Designing a minibinder against a YdhG-like domain-containing protein

The target was a YdhG-like domain-containing protein from unclassified Microcella.

Target sequence: MPPAIEQFLGSVPQPEAARALRTLCALILAAEPRLGAAIKWNAPSFTLDGRDVVTTGVNRDGSIRLVLHRGAARAAPGTQRPTMDDPDALLEWRGVDRAIATFADDGAVRGNADAVRALVRQWVSTAEPTTA

Starting binder sequence: SRKVEEILRYLEENGYTPVKDPRKHAESILEALLEAAEELSPEEAAEFAADHFGFPGDPKAKRLFIRILRQ

Computed backbone of the complex, before any changes:
Amino acid sequence: MPPAIEQFLGSVPQPEAARALRTLCALILAAEPRLGAAIKWNAPSFTLDGRDVVTTGVNRDGSIRLVLHRGAARAAPGTQRPTMDDPDALLEWRGVDRAIATFADDGAVRGNADAVRALVRQWVSTAEPTTA
Amino acid sequence: SRKVEEILRYLEENGYTPVKDPRKHAESILEALLEAAEELSPEEAAEFAADHFGFPGDPKAKRLFIRILRQ
Repeated sequence: MPPAIEQFLGSVPQPEAARALRTLCALILAAEPRLGAAIKWNAPSFTLDGRDVVTTGVNRDGSIRLVLHRGAARAAPGTQRPTMDDPDALLEWRGVDRAIATFADDGAVRGNADAVRALVRQWVSTAEPTTA
Repeated sequence: SRKVEEILRYLEENGYTPVKDPRKHAESILEALLEAAEELSPEEAAEFAADHFGFPGDPKAKRLFIRILRQ
């Protein structure tokens, strides 16, 4: 676990939320070990070669969010939502370039571990530059 | 700044304290709103911030963020 994420977890007052967030961050890094990790948007955030792709956090009610995104950039005209396999319907899409999954607690994160890894791997694949 | 104080007040009044330092959280929200508004409309920037800071589908937070960007 990257040191910056460990420090952030200490700032989460509810131990159950901290445990759930730790589990989620570990799954993200396991899905794509190439991801850089930092604190951005006051939450654990992950980059592919400096490009923003995944952010996490704790919601007001103690649930954990997983945000698949491409930063604050406007999508190019004509951009389509990428095709992703989401058989459990974990994602709520926000347009074509952002999607959110919400997990109630550590048990929900662990119970969806395979799905989380698969969604992150697919999303990161869509963020890779095309061959020149 | 006055904008940070408005966000902080909203967080405190609505129980949005998922971290120990709510002022730092409010500062991060304002930074994200301003960064997003460089590329996005106020409405889009507010939605981006709401999604990234744990207010998905919260119309009160989105209205506040839009108002802050238009000041």

Nothing here was measured: every structure and every outcome is a computed prediction.

1. The mutation H25→N, in the binder's second helix, was predicted to weaken binding relative to the starting sequence. H25 formed a hydrogen bond with target N42, and asparagine preserved it. Elsewhere, however, binder P18 lost its packing against target V58, as did binder K20 against target S11. Keeping the local hydrogen bond was apparently not enough to keep the binder's loop seated. The starting binder remained the parent sequence, the best design so far and the basis for the next.

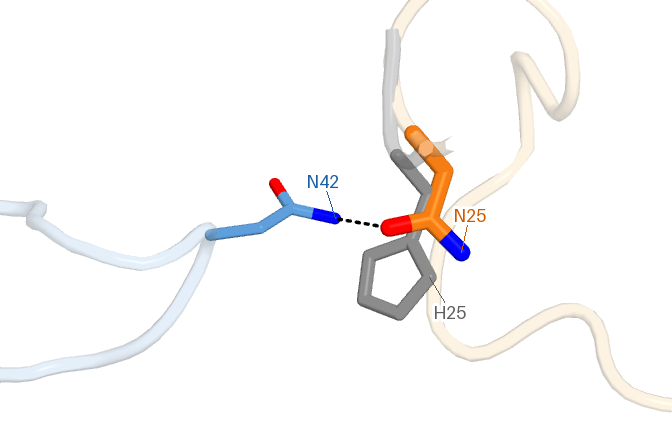
H25→N beside target N42, with the old side chain in gray, the new one in orange and the target in blue. In every panel, a dashed line is a polar contact in that particular model; some don't hold up in repeat predictions, and the text doesn't count them.

2. With D51→E, in the binder's third helix, the modelled interface deteriorated sharply. D51 lay against target R94, R98 and I100 and formed salt bridges with the arginines. Glutamate retained the salt bridges but no longer packed against R98. Since the charge was unchanged, the extra methylene group probably made the side chain too long for a close fit.

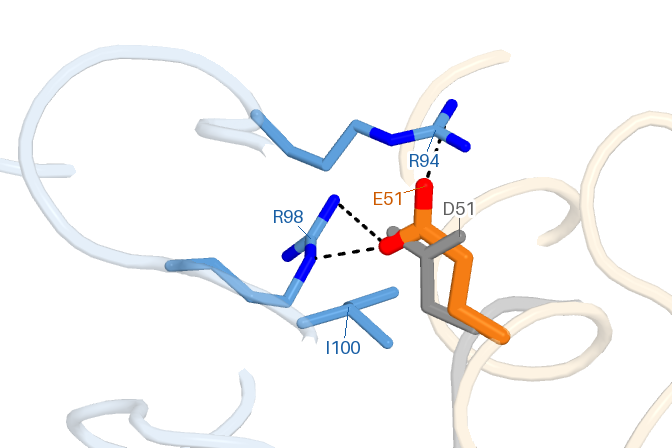
D51→E with target R94, R98 and I100.

3. T17→D, in the loop after the binder's first helix, was predicted to be tolerated, with no real gain or loss. Threonine only grazed target P13, and aspartate was similarly peripheral to target P13 and Q14. A side chain so little engaged presumably had little to contribute either way. The mutation was not carried forward.

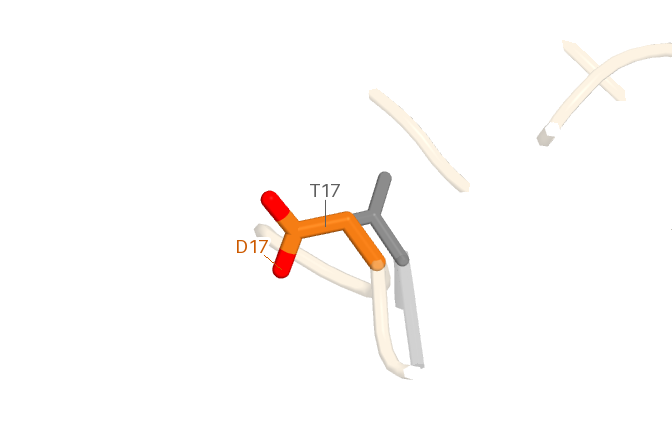
T17→D, with no target residue near enough to be drawn.

4. The design carrying F53→E, in helix 3, underperformed the parent sequence in silico. Both side chains rested against target W41. The mutant also gained a salt bridge from binder E47 to target R98, a backbone hydrogen bond from binder D51 to target R65, and a hydrogen bond from binder H52 to target H69. These polar additions seemingly could not compensate for replacing an aromatic ring, a natural partner for tryptophan, with a carboxylate that is costly to remove from water.

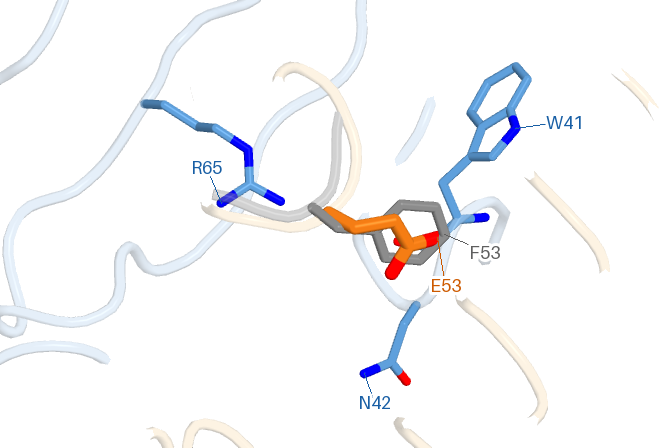
F53→E with target W41, N42 and R65.

5. D51→A was expected to reduce affinity greatly. Alanine could form no salt bridge with target R94 or R98, and it made only glancing contact with target R65, V67, R98 and I100. New packing between binder P56 and target I100 did not rescue the design. The mutation removed charge and bulk together, and both losses may have mattered.

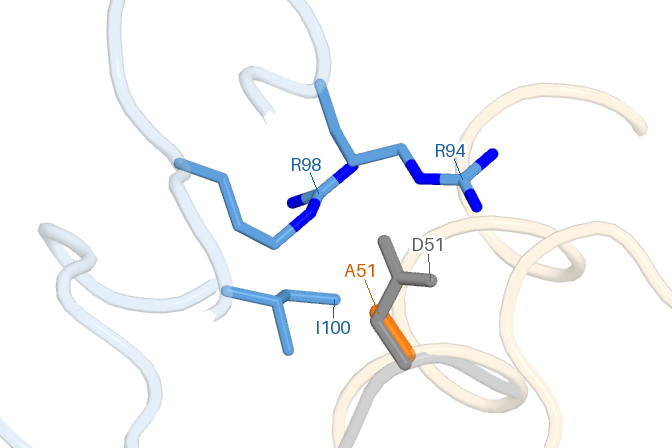
D51→A with target R94, R98 and I100.

6. The loop mutation V19→I left predicted binding essentially unchanged. Valine and isoleucine both packed against target F8. Each is hydrophobic and β-branched, and the extra carbon appeared to add nothing useful against the aromatic ring. The parent sequence kept its valine.

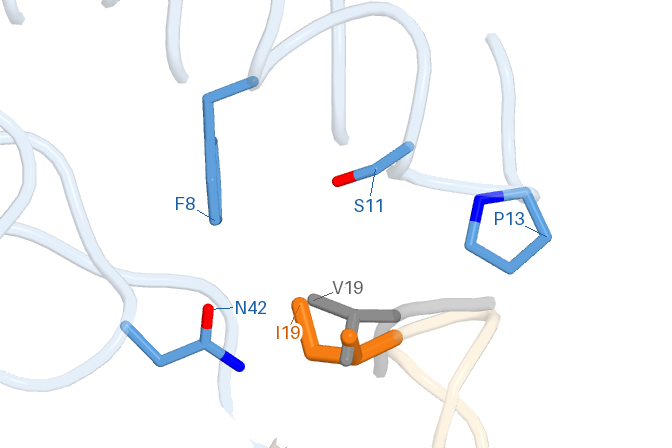
V19→I with target F8, S11, P13 and N42.

7. In helix 3, H52→R was predicted to be severely damaging. Histidine nestled against target W41, V67 and H69, while its backbone formed a hydrogen bond with target R65. Arginine kept the backbone bond and the W41 contact but gave up the packing with V67 and H69. A long, positively charged side chain was probably a poor match for this partly nonpolar site, particularly so near target R65.

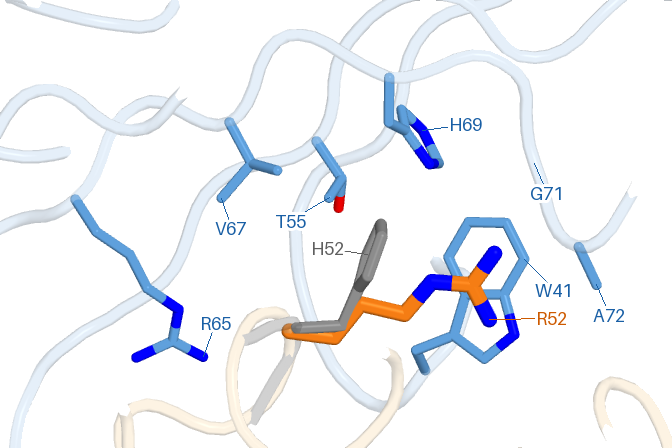
H52→R among target residues including W41, R65, V67 and H69.

8. E39→N, at the end of helix 2, outperformed the parent sequence in silico. Glutamate had packed against target A73, with a backbone hydrogen bond to target R74. Asparagine kept only the backbone bond, so the contacts did not explain the improvement. This design became the parent sequence, and N39 was carried forward.

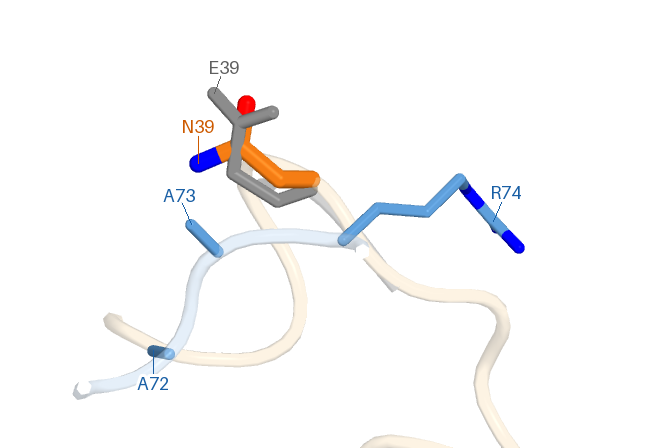
E39→N with target A72, A73 and R74.

9. Made on the new parent sequence, D51→T was predicted to weaken binding substantially. Threonine still packed against target R98 and I100, but the packing with target R94 and the salt bridges disappeared. Binder E35 also lost a hydrogen bond to target W41, and binder H52 no longer packed against target V67. Threonine is close to aspartate in size, which suggested that filling the space could not replace the negative charge.

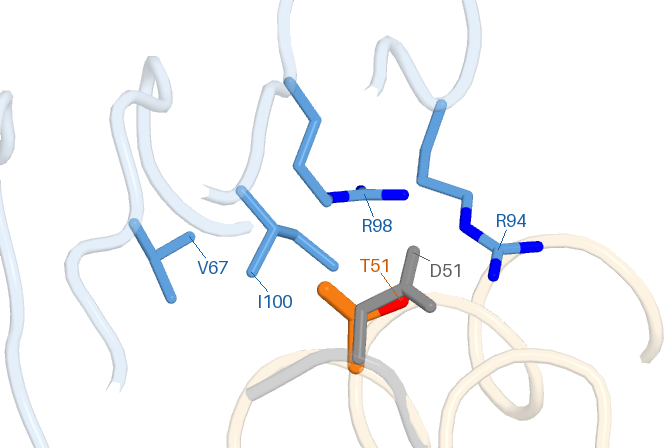
D51→T with target V67, R94, R98 and I100.

10. The modelled interface deteriorated markedly with A32→Q, in helix 2. Alanine sat against target W41, whereas glutamine reached both W41 and target K40. Packing was also gained between binder H25 and target N42, and between binder L40 and target A72 and A73. In the loop, however, binder P18 lost its packing with target V58, and binder K20 lost its hydrogen bonds to the backbone of target G10 and S11. The larger side chain may have shifted the binder, tightening one region at the expense of another.

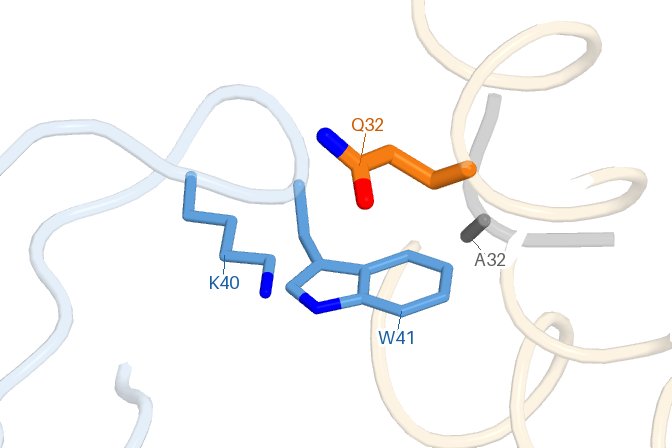
A32→Q with target K40 and W41.

11. G54→Y, in the loop following helix 3, was expected to reduce affinity by a wide margin. Glycine had only brushed target N59 and R65. Tyrosine added packing against target R60, but the hydrogen bond between the backbones of binder K20 and target S11 was lost. Glycine permits backbone angles that strain other residues and often occupies the turn out of a helix, so the cost may have been conformational, or simply a matter of crowding.

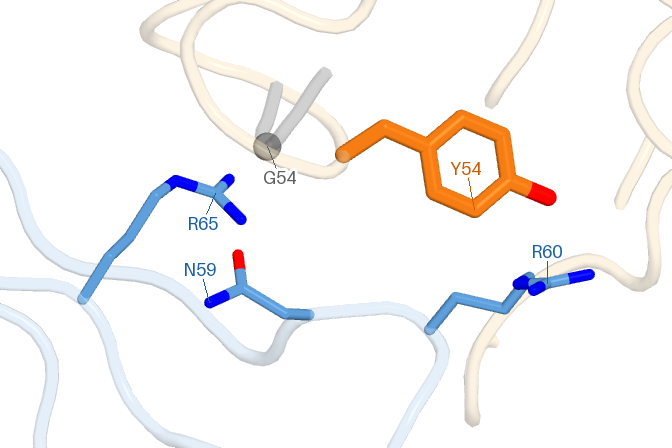
G54→Y with target N59, R60 and R65.

12. The D51→M design badly underperformed the parent sequence in silico. Methionine packed against target R94, R98 and I100, just as aspartate had, but its neutral side chain formed no salt bridges. With the packing partners unchanged, this comparison pointed to charge pairing as a central contribution of D51.

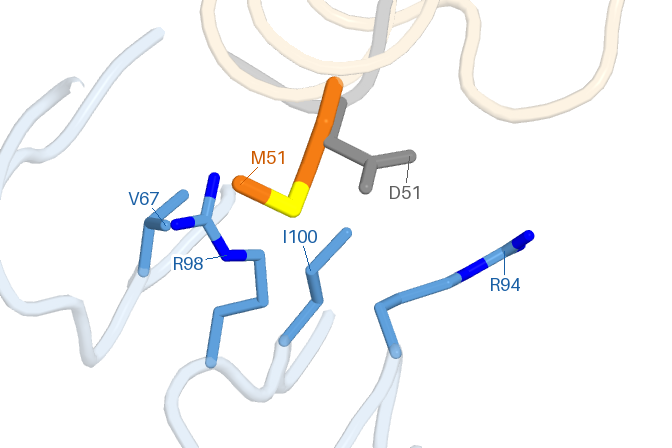
D51→M with target V67, R94, R98 and I100.

13. D51→N was predicted to be highly damaging. Asparagine has nearly the shape of aspartate but no charge, and of the original contacts it retained only the packing against target I100. Binder L40 gained packing with target A72, and binder H52 a hydrogen bond to target H69, while binder E35 lost its hydrogen bond to target W41. Taken with the glutamate, alanine, threonine and methionine designs, this implied that the site required both a negative charge and a short reach.

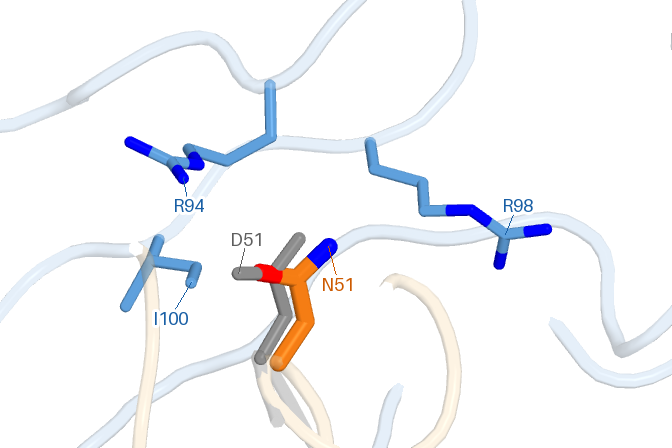
D51→N with target R94, R98 and I100.

14. For G54→W, the prediction was much weaker binding. Like tyrosine, tryptophan leaned on target R60, a contact that glycine lacked. Binder K20 again lost a hydrogen bond, this time to the backbone of target G10. Both aromatic mutations thus disturbed a loop distant in sequence, consistent with bulk at position 54 altering how the binder sat on the target.

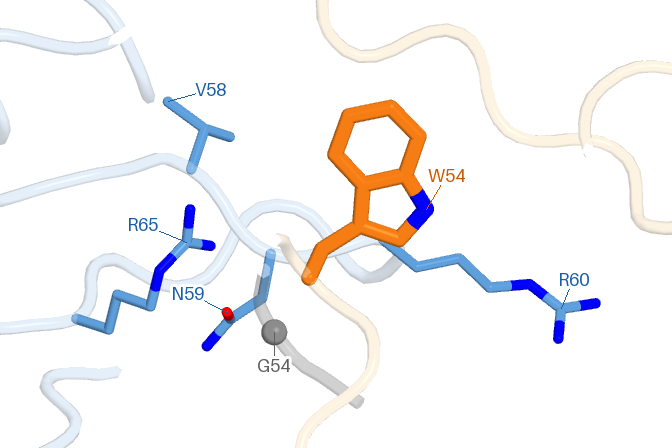
G54→W with target V58, N59, R60 and R65.

15. A36→E, in helix 2, caused a large deterioration of the modelled interface. Alanine had scarcely reached target A72, while glutamate packed against it and formed a hydrogen bond with target W41. Binder H25 and L40 gained packing with target N42 and A72 respectively, and binder E47 formed a salt bridge with target R98. Against this, binder K20 lost its hydrogen bonds to target G10 and S11, and binder S28 its packing with target W41. As at position 32, enlarging an alanine on this helix face appeared to displace the binder.

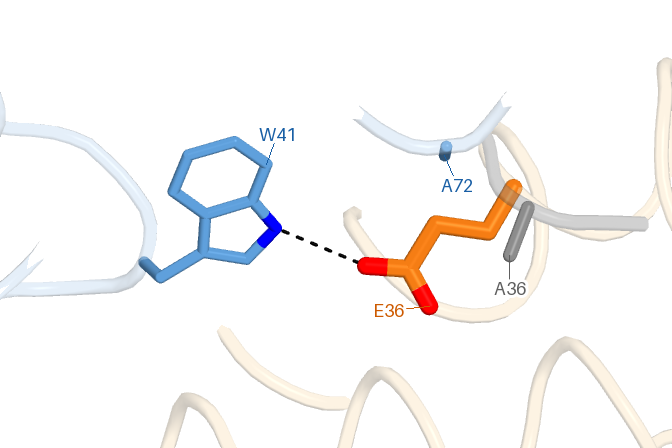
A36→E with target W41 and A72.

16. H52→M was expected to enhance affinity. In the parent sequence, histidine packed against target W41, V67 and H69 and formed a hydrogen bond with target T55. Methionine kept W41 and H69, gave up V67, and packed against T55 in place of the hydrogen bond. The backbone bond to target R65 survived. Binder H25 and L40 gained packing with target N42 and A72 respectively, while binder S28, A32 and E35 lost their interactions with target W41. A flexible, uncharged side chain plausibly suited this site better than histidine or arginine, although the surrounding shifts may also have contributed. The mutation was kept.

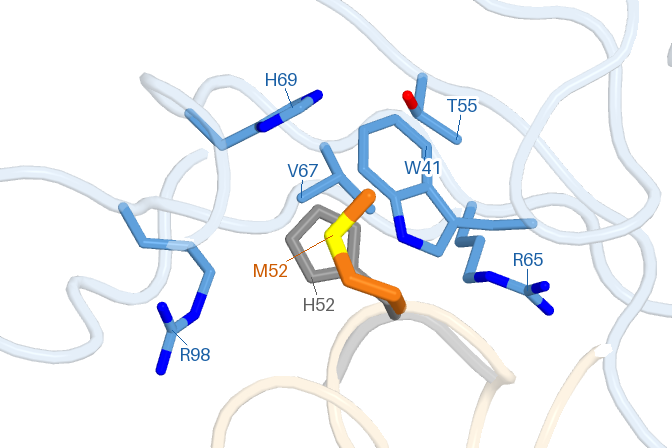
H52→M with target W41, T55, R65, V67, H69 and R98.

The best design overall was E39→N/H52→M. It far outperformed the starting binder in silico, and its interface was predicted with confidence.

Final binder sequence: SRKVEEILRYLEENGYTPVKDPRKHAESILEALLEAAENLSPEEAAEFAADMFGFPGDPKAKRLFIRILRQ

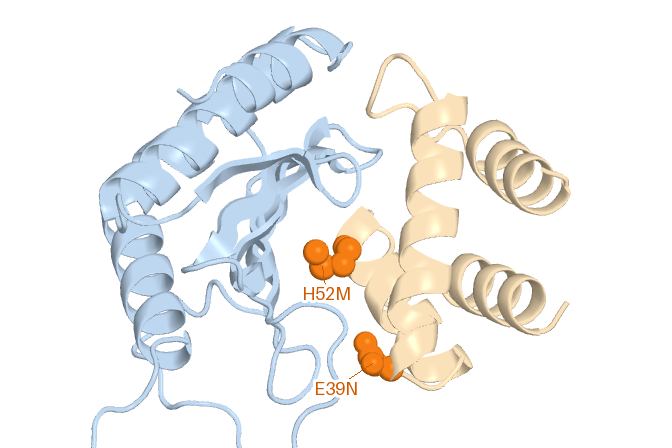
The final complex, with the target in pale blue, the binder in pale orange and the side chains of binder N39 and M52 as orange spheres.

The predictions most clearly favored aspartate at binder position 51, where a short acidic side chain paired with target R94 and R98 and lay against target I100. Nearby, they favored nonpolar residues around target W41: methionine at 52, which also reached target T55 and H69, and phenylalanine at 53. Asparagine was preferred to glutamate at 39, for no evident reason, while positions 17 and 19 tolerated the modest changes tried.

Other parts of the final interface were never mutated, so their preferences remained untested. Binder F48 packed against target W41, G71, A72 and R98, binder E44 formed a salt bridge with target R74, and binder K20 was hydrogen-bonded to the backbone of target G10 and S11.

The predictions disfavored a longer or neutral residue at binder position 51, arginine at 52 and glutamate at 53. They also favored leaving A32, A36 and G54 small, since each larger replacement gained local contacts but cost K20 some of its hydrogen bonding and was predicted to bind far more weakly.